Researcher: A helix-borne tyrosine, next to an arginine, marks this site on a Bacteroidota adenine-specific DNA methyltransferase.

The target sequence is: MMGKFNHKIEYQFQTPPSVCRYMVSLLPNGIRSVLEPTPGLGNLVSALWQYDVTDPVDYFLLDKNRRFDAVVMNPPFSHRTADLENAPKGYGTGLKVGYRILVECMHKSDTVIALMPWFTIGDSDVRLRYLKNFGLISVTALPRKTFQYARIQTVILHLQKGYKGETTFKVFDLLPSVRSMQEASQIELF

The starting minibinder is: MSSFWSSEVADELIKKLFELFEEAMSSSSSSSSAAKKMDRIIDILLDDDDDDLFERIRAVLSD

Here is the predicted structure of the unmutated complex.
Amino acid sequence: MMGKFNHKIEYQFQTPPSVCRYMVSLLPNGIRSVLEPTPGLGNLVSALWQYDVTDPVDYFLLDKNRRFDAVVMNPPFSHRTADLENAPKGYGTGLKVGYRILVECMHKSDTVIALMPWFTIGDSDVRLRYLKNFGLISVTALPRKTFQYARIQTVILHLQKGYKGETTFKVFDLLPSVRSMQEASQIELF
Amino acid sequence: MSSFWSSEVADELIKKLFELFEEAMSSSSSSSSAAKKMDRIIDILLDDDDDDLFERIRAVLSD
């Protein structure tokens, strides 16, 4: 029998719509094909309605050599993400899976918009330099409460292969329109 | 402890990583030398706060 309590956990991992809209807003002009490698409940895919989205049921069955105009991703990084059916043995779980998928997707597109744990840019000079040498346009820190079950700080990485400029650090404001009065309760989505 | 790495030496190592990972992902076999090295390097990258990351990665690349 399938685990009957898992539906509550899947419901609680939804990416807020404002975060999804922000990630999509980072896409440059001219993007048509977009990969969402781990669509989960589909919040990012829904925000990508204007694009030709590839949203595999199982990332590991995707043609390894297929390329896309952009990748927009929020991969698994909880301890309970071992449900990737066709992952190679030793691929890992939790934070390892998300990081490995990020690295692989950086070879599938020149434009990658990725929601990742903070360790992706911290605590390793090599991880940081890998991102910088690819091309790191910006890092947007999300509030720690963005994901009820995320145990670590998260960031949105705006990666563009070949970008050589300085990296912009931003802090995401979940309610940027609260100060514009009555719109806050009706426009919690961008 | 770890030696100080100049930006030029570190950038050269990173370029070698990109080349290795590209080769590993293009390989038809997950047991190729490049695929095995990529797996080892990703495990190194995921170790906490290791002062010798560049040296450990250089060793895998040289193997």
């Amino acid at each position: 029998m399938m685990g009957k309590f898992n539906h509550k956990i899947e419901y609680q991992f939804q990416t807020p719509p404002s975060v999804c809209r922000y990630m999509v807003s980072l896409l440059p002009n001219g993007i048509r094909s977009v990969l969402e490698p781990t669509p989960g409940l589909g919040n990012l895919v829904s925000a990508l309605w204007q694009y030709d989205v590839t949203d595999p049921v199982d990332y590991f069955l995707l043609d390894k050599n297929r390329r896309f105009d952009a990748v927009v991703m929020n991969p698994p990084f909880s301890h309970r993400t071992a449900d990737l059916e066709n992952a190679p043995k030793g691929y890992g779980t939790g934070l390892k899976v998300g990081y490995r998928i990020l690295v692989e997707c950086m070879h599938k597109s020149d434009t990658v918009i990725a929601l990742m744990p903070w360790f992706t840019i911290g605590d390793s000079d090599v991880r940081l330099r890998y991102l910088k040498n690819f091309g790191l346009i910006s890092v947007t820190a999300l509030p720690r409460k963005t994901f009820q079950y995320a145990r670590i700080q998260t960031v949105i990485l705006h990666l563009q292969k070949g970008y050589k400029g300085e990296t912009t650090f931003k802090v995401f404001d979940l309610l940027p329109s609260v100060r514009s009065m009555q719109e806050a309760s009706q426009i919690e989505l961008f | 402890m770890s030696s100080f790495w100049s930006s030029e030496v570190a950038d050269e190592l990173i370029k070698k990583l990109f080349e290795l990972f590209e080769e590993a992902m293009s390989s038809s076999s997950s047991s190729s030398s490049a695929a095995k090295k990529m797996d080892r390097i990703i495990d190194i990258l995921l170790d906490d706060d290791d002062d010798d990351l560049f040296e450990r990665i250089r060793a895998v690349l040289s193997d």

Modeller: All structures and binding changes here are computed predictions, not observations. The binder's first helix lies against that pair, Tyr130 and Arg129, its second covers Tyr99 and Arg100, and its third reaches Val126. Binder positions run to 63; every higher number belongs to the target.

Researcher: Is the interaction likely to be reinforced by Asp11→Asn + Ile42→Leu?

Modeller: No, it is predicted to stay much the same. Asn11 trades a salt bridge to target Arg129 for a hydrogen bond, Leu42 adds contact with Val103, and links to Lys64 and Lys96 disappear. The start remains our template, the best design so far.

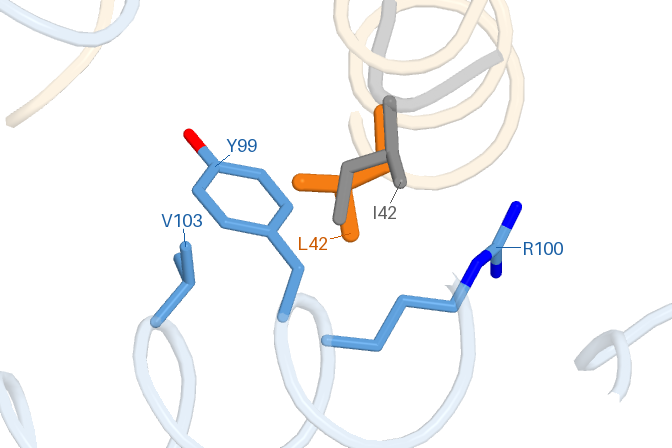
Ile42→Leu beside Tyr99, Arg100 and Val103, with the old side chain gray, the new orange and target residues blue. Only one of the repeated predictions is pictured each time, with dashes for its possible hydrogen bonds; the text goes by what most predictions agree on, which may be fewer bonds.

Researcher: Should I prioritize Ile14→Phe + Phe18→Tyr + Met25→Phe + Phe54→His?

Modeller: No, predicted binding falls sharply. Tyr18 leaves target Tyr130, Asn133 and Phe134 for His107 and Lys161, Phe14 loses Arg129, and His54 only grazes Val126. Phe25 keeps the old contacts. Lost packing on two binder helices probably explains the fall.

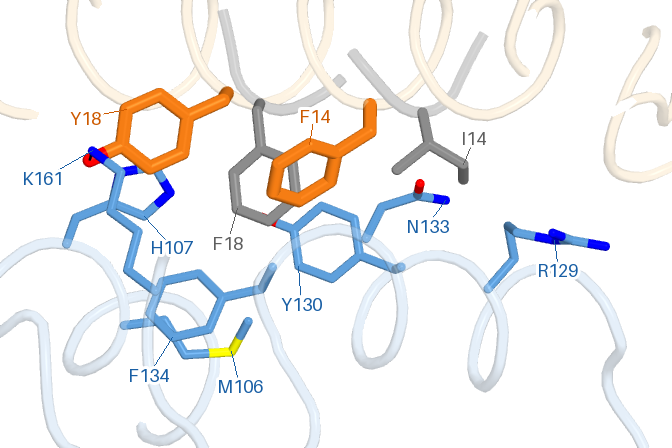
Phe18→Tyr and Ile14→Phe near target His107, Arg129 and Tyr130.

Researcher: Quick check on Phe21→Leu + Glu22→Ile + Leu45→Ile + Asp49→Glu: gain, loss, or wash?

Modeller: A large predicted loss. In the template, Phe21 rests against target Val103, His107 and Tyr130, Glu22 hydrogen-bonds to His107, and Leu45 meets Tyr99, Val126 and Arg127. The mutant cannot be placed reliably, so the cause stays open.

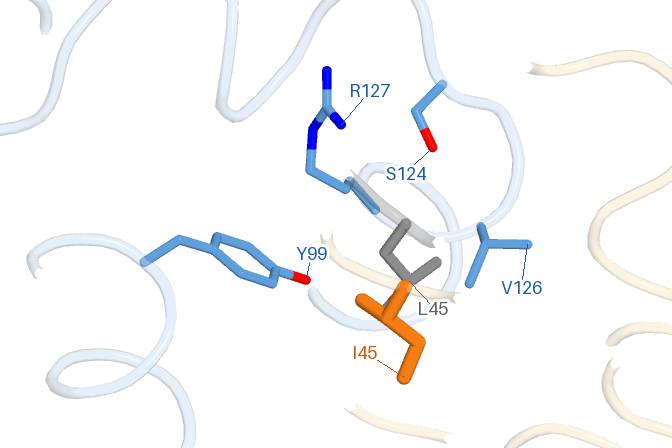
Leu45→Ile among target Tyr99, Val126 and Arg127.

Researcher: I only have budget for improvements. Does Ile42→Met + Phe54→Tyr qualify?

Modeller: It qualifies; predicted binding goes up. Flexible Met42 keeps target Tyr99 and Arg100 and reaches Val103. Tyr54 still lies against Asp125 and Val126 and now hydrogen-bonds to Arg129. Leu42 also reached Val103 without a gain, which hints at the new hydroxyl, but neither mutation is isolated. Both enter the template.

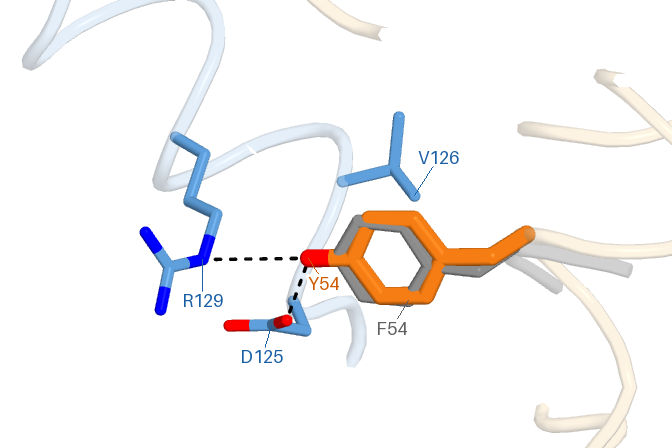
Phe54→Tyr beside target Asp125, Val126 and Arg129.

Researcher: Can Phe18→Asn + Glu22→Asn + Met38→Leu + Tyr54→Asn be regarded as beneficial?

Modeller: No, it is modelled as strongly detrimental, with no dependable bound arrangement. Small, polar asparagines probably cannot replace the rings covering target Tyr130, Phe134 and Val126.

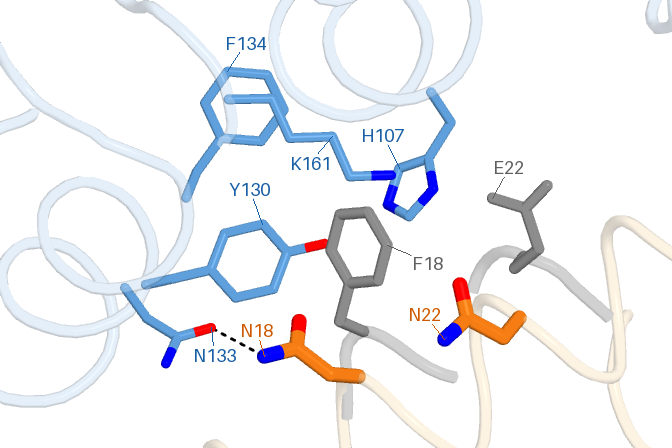
Phe18→Asn and Glu22→Asn near target His107, Tyr130 and Phe134.

Researcher: Is Asp11→Glu + Ile14→Val + Glu22→Gln + Ser26→Asp likely to reinforce the interaction?

Modeller: No, expect little change. Glu11 loses the bonds to target Arg129 and Asn133, but Val14 still touches both, plus Tyr130, and Gln22 preserves the hydrogen bond to His107. The template stands.

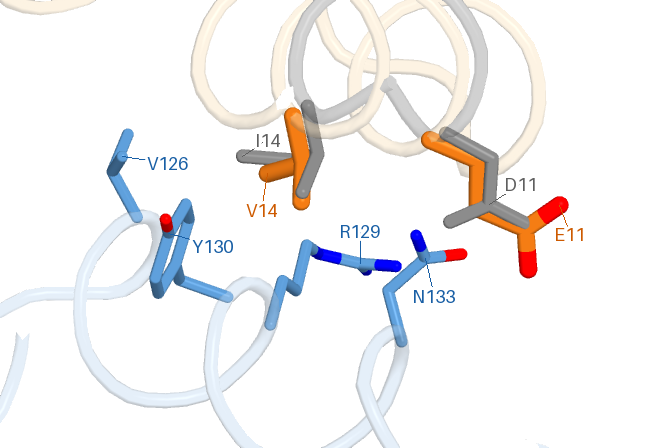
Ile14→Val and Asp11→Glu beside target Arg129, Tyr130 and Asn133.

Researcher: Does Ala24→Ser + Asp39→Glu deserve priority?

Modeller: Not particularly; computed binding is about unchanged. The longer Glu39 gives up the salt bridge to target Arg100, but binder Asp43 takes it over, which may compensate. Ser24 merely brushes Lys64.

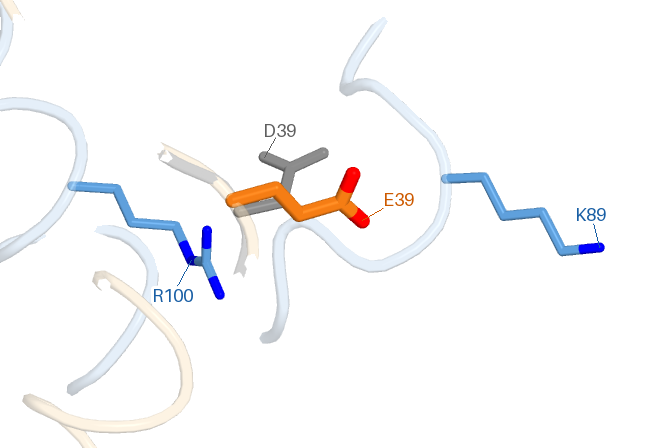
Asp39→Glu near target Lys89 and Arg100.

Researcher: Asp11→Lys + Ser29→Thr: gain, loss, or wash?

Modeller: A predicted loss. Lys11 forfeits the bonds to target Arg129 and Asn133, while loop position 29 has no lasting contact either way. Glu11 lost those bonds without evident cost, so the likelier problem is a positive charge near Arg129.

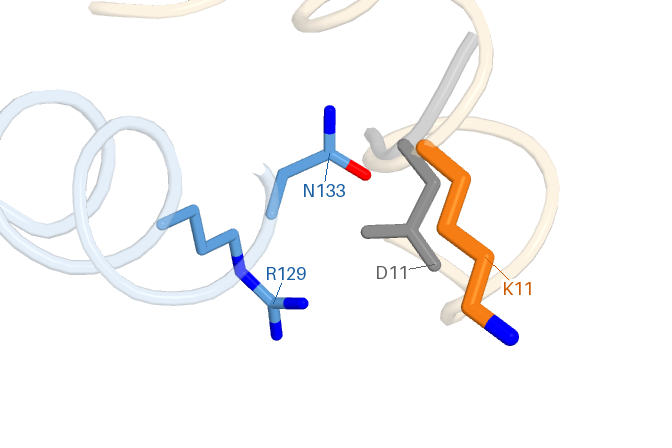
Asp11→Lys beside target Arg129 and Asn133.

Researcher: Does Ala10→Asp + Leu17→Ala + Met25→Gln + Ser26→Pro earn a place in my budget?

Modeller: It doesn't; modelled binding drops steeply. Position 10 lets go of target Arg129, 17 of Tyr130, and 25 of Glu104 and His107. Binder Phe21 also loses Tyr130. Packing thins along the first helix, whose end proline may additionally distort.

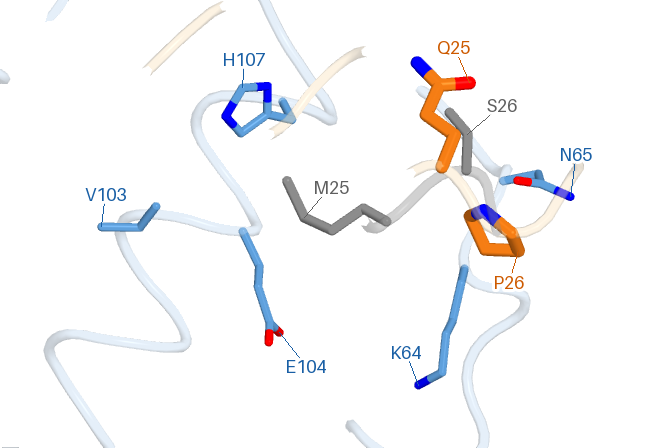
Met25→Gln and Ser26→Pro near target Asn65, Glu104 and His107.

Researcher: Is Leu13→Val + Phe18→Glu + Ser30→Pro + Met38→Ser beneficial for engaging the target?

Modeller: No, it is predicted to be very detrimental. Glu18 only skims the patch around target Tyr130 that phenylalanine covered, and binder Asp11 loses its salt bridge. A carboxylate plausibly suits that aromatic surface poorly, though the other mutations could unsettle the binder's fold.

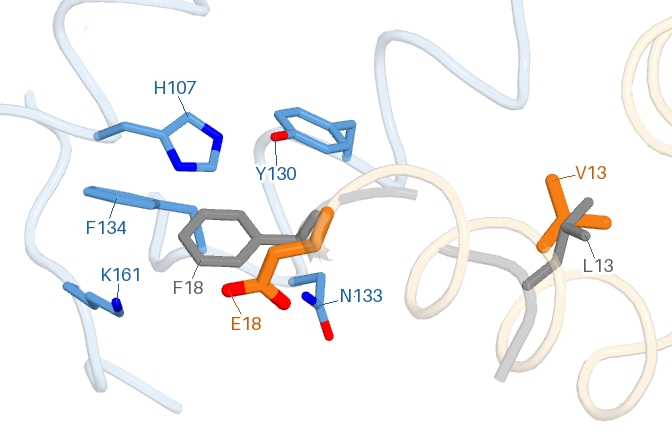
Phe18→Glu and Leu13→Val with target His107, Tyr130 and Phe134.

Researcher: Would Leu17→Ala + Phe18→His reinforce the interaction?

Modeller: No, the prediction leaves it about as is. Ala17 nearly loses target Tyr130, but His18 keeps a ring against Tyr130 and Phe134 and hydrogen-bonds to the former. New salt bridges to Arg67 and Arg100 may also offset the loss.

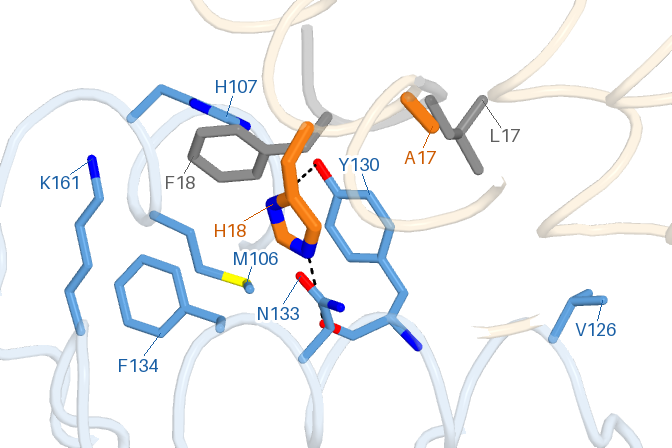
Phe18→His and Leu17→Ala near target Tyr130, Asn133 and Phe134.

Researcher: Should Ser27→Lys + Leu53→Val move up my list?

Modeller: No particular reason; expected binding holds level. Val53 retains the hydrophobic contact with target Val126, and the backbone hydrogen bond from loop position 27 shifts from Lys64 to Asn65.

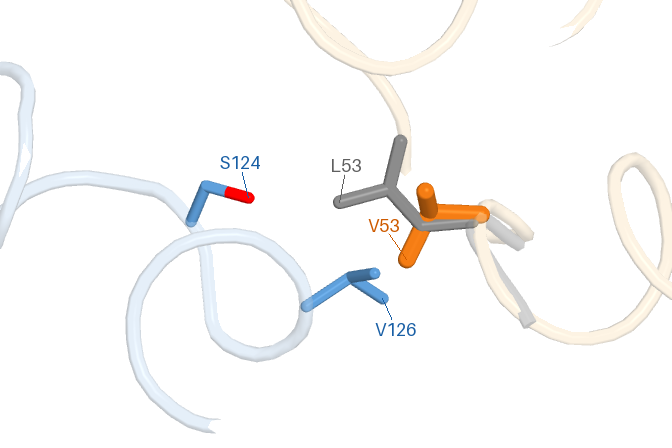
Leu53→Val beside target Ser124 and Val126.

Researcher: Gain, loss, or wash for Leu46→Ile + Ile57→Leu?

Modeller: A predicted wash. Each isomer keeps its target partners: Lys96, Tyr99 and Phe119 for position 46, Val126 for 57. Contacts lost elsewhere, with Tyr130 and Asp125, carry no apparent cost.

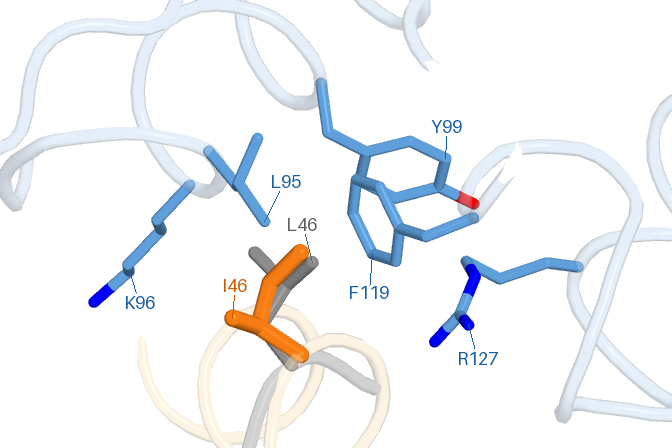
Leu46→Ile among target Lys96, Tyr99 and Phe119.

Researcher: Does Leu45→Tyr + Tyr54→Trp qualify as an improvement worth funding?

Modeller: It doesn't; computed binding goes far down, and no trustworthy complex emerges. Leu45 sits among target Tyr99, Val126 and Arg127, where a ring may be too bulky, and tryptophan lacks the hydroxyl Tyr54 can offer Arg129. Either could be responsible.

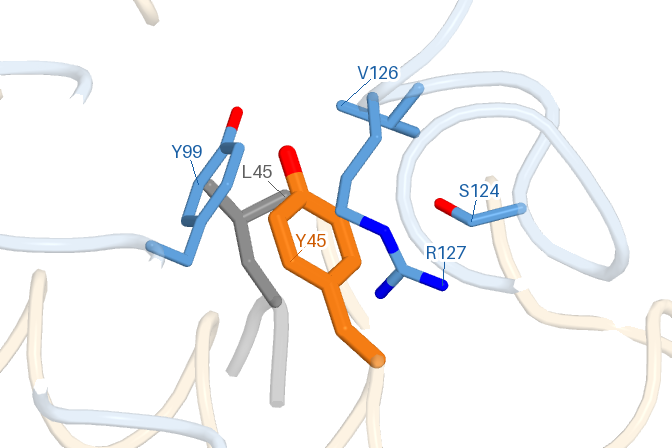
Leu45→Tyr among target Tyr99, Val126 and Arg127.

Researcher: Can Ala10→Asp + Met25→Arg + Asp49→Met + Ile57→Val be called beneficial?

Modeller: No, it is modelled as severely detrimental. The template's Ala10, Met25 and Ile57 lean on target Arg129, His107 and Val126 respectively. The mutant's placement is too uncertain for contacts to explain the result.

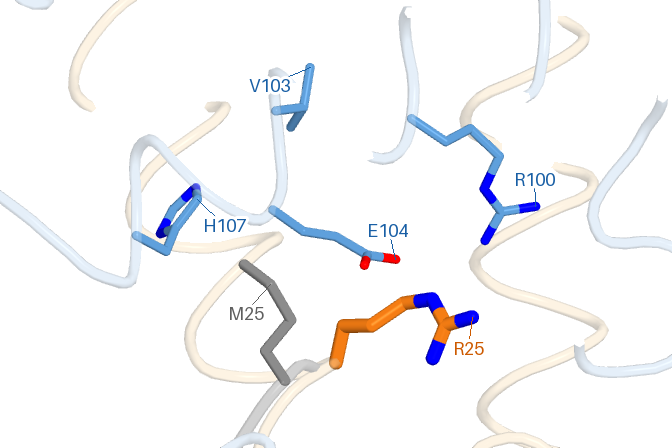
Met25→Arg, laid onto the template's pose, near target Glu104 and His107.

Researcher: Is the interaction likely to be reinforced by Val9→Glu + Leu17→Val + Phe18→Leu + Leu45→Ile?

Modeller: Yes, it is predicted to be reinforced. Val17 keeps target Tyr130, and Leu18 keeps Tyr130 and Phe134 while exchanging His107 and Lys161 for Asn133. Ile45 retains its packing but loses a backbone hydrogen bond to Arg127; Glu9 makes no stable contact. Binder Ser7 gains a hydrogen bond to Arg129, and Asp11 and Lys15 settle against Asn133, suggesting a better-seated first helix. All four mutations join the template, sharing the credit.

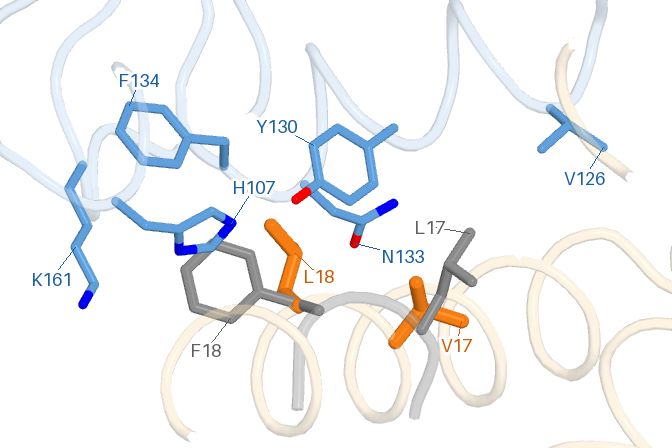
Phe18→Leu and Leu17→Val beside target Tyr130, Asn133 and Phe134.

Researcher: Should I prioritize Glu22→Ala + Met38→Ser?

Modeller: No, predicted binding falls. In this template Glu22 forms salt bridges with target Arg67 and Lys161 and hydrogen-bonds to His107, none of which alanine can do. That probably matters, though Ser38 also loses methionine's light touch on Val103 and Glu104.

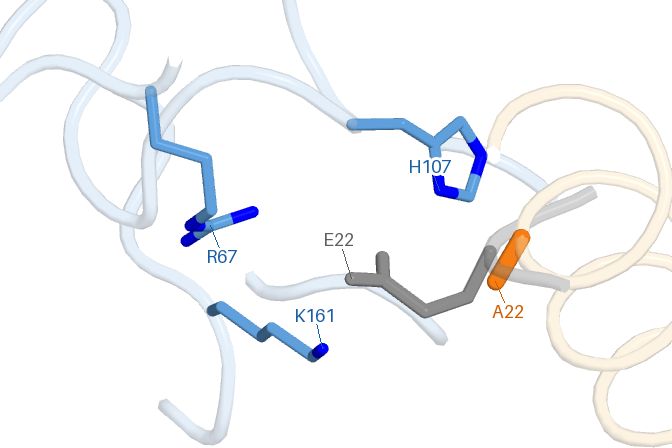
Glu22→Ala near target Arg67, His107 and Lys161.

Researcher: Which design comes out best?

Modeller: The one carrying Val9→Glu + Leu17→Val + Phe18→Leu + Ile42→Met + Leu45→Ile + Phe54→Tyr. It is predicted to bind far better than the start, with a confidently modelled interface.

Its sequence is: MSSFWSSEEADELIKKVLELFEEAMSSSSSSSSAAKKMDRIMDIILDDDDDDLYERIRAVLSD

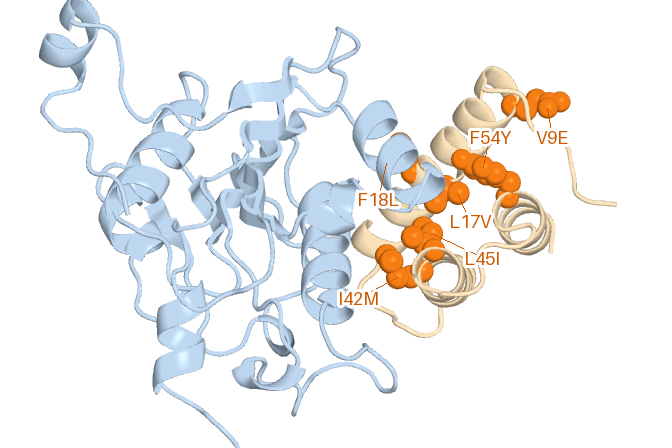
The final complex, target pale blue and binder pale orange, with side chains that differ from the start as orange spheres.

Researcher: So what does this target want from a binder?

Modeller: The predictions favor hydrophobic cover for target Tyr130 from binder positions 14, 17, 18 and 21, with leucine sufficient at 18 and Met25 extending the strip over His107. They favor aliphatic side chains at 42, 45 and 46 against Tyr99, and at 53 and 57 against Val126. Tyr54 adds both packing and hydrogen bonds to Asp125 and Arg129. Around this core, acids meet the target's bases: Asp11 with Arg129, Glu22 with Arg67 and Lys161, and Asp43 with Arg100.

Aliphatic swaps are often tolerated. The predictions discourage lysine at 11, asparagine, glutamate or tyrosine at 18, nonpolar residues at 22, replacing Met25, tyrosine at 45, and histidine, asparagine or tryptophan at 54. Each came alongside other mutations, so these cautions remain inferences.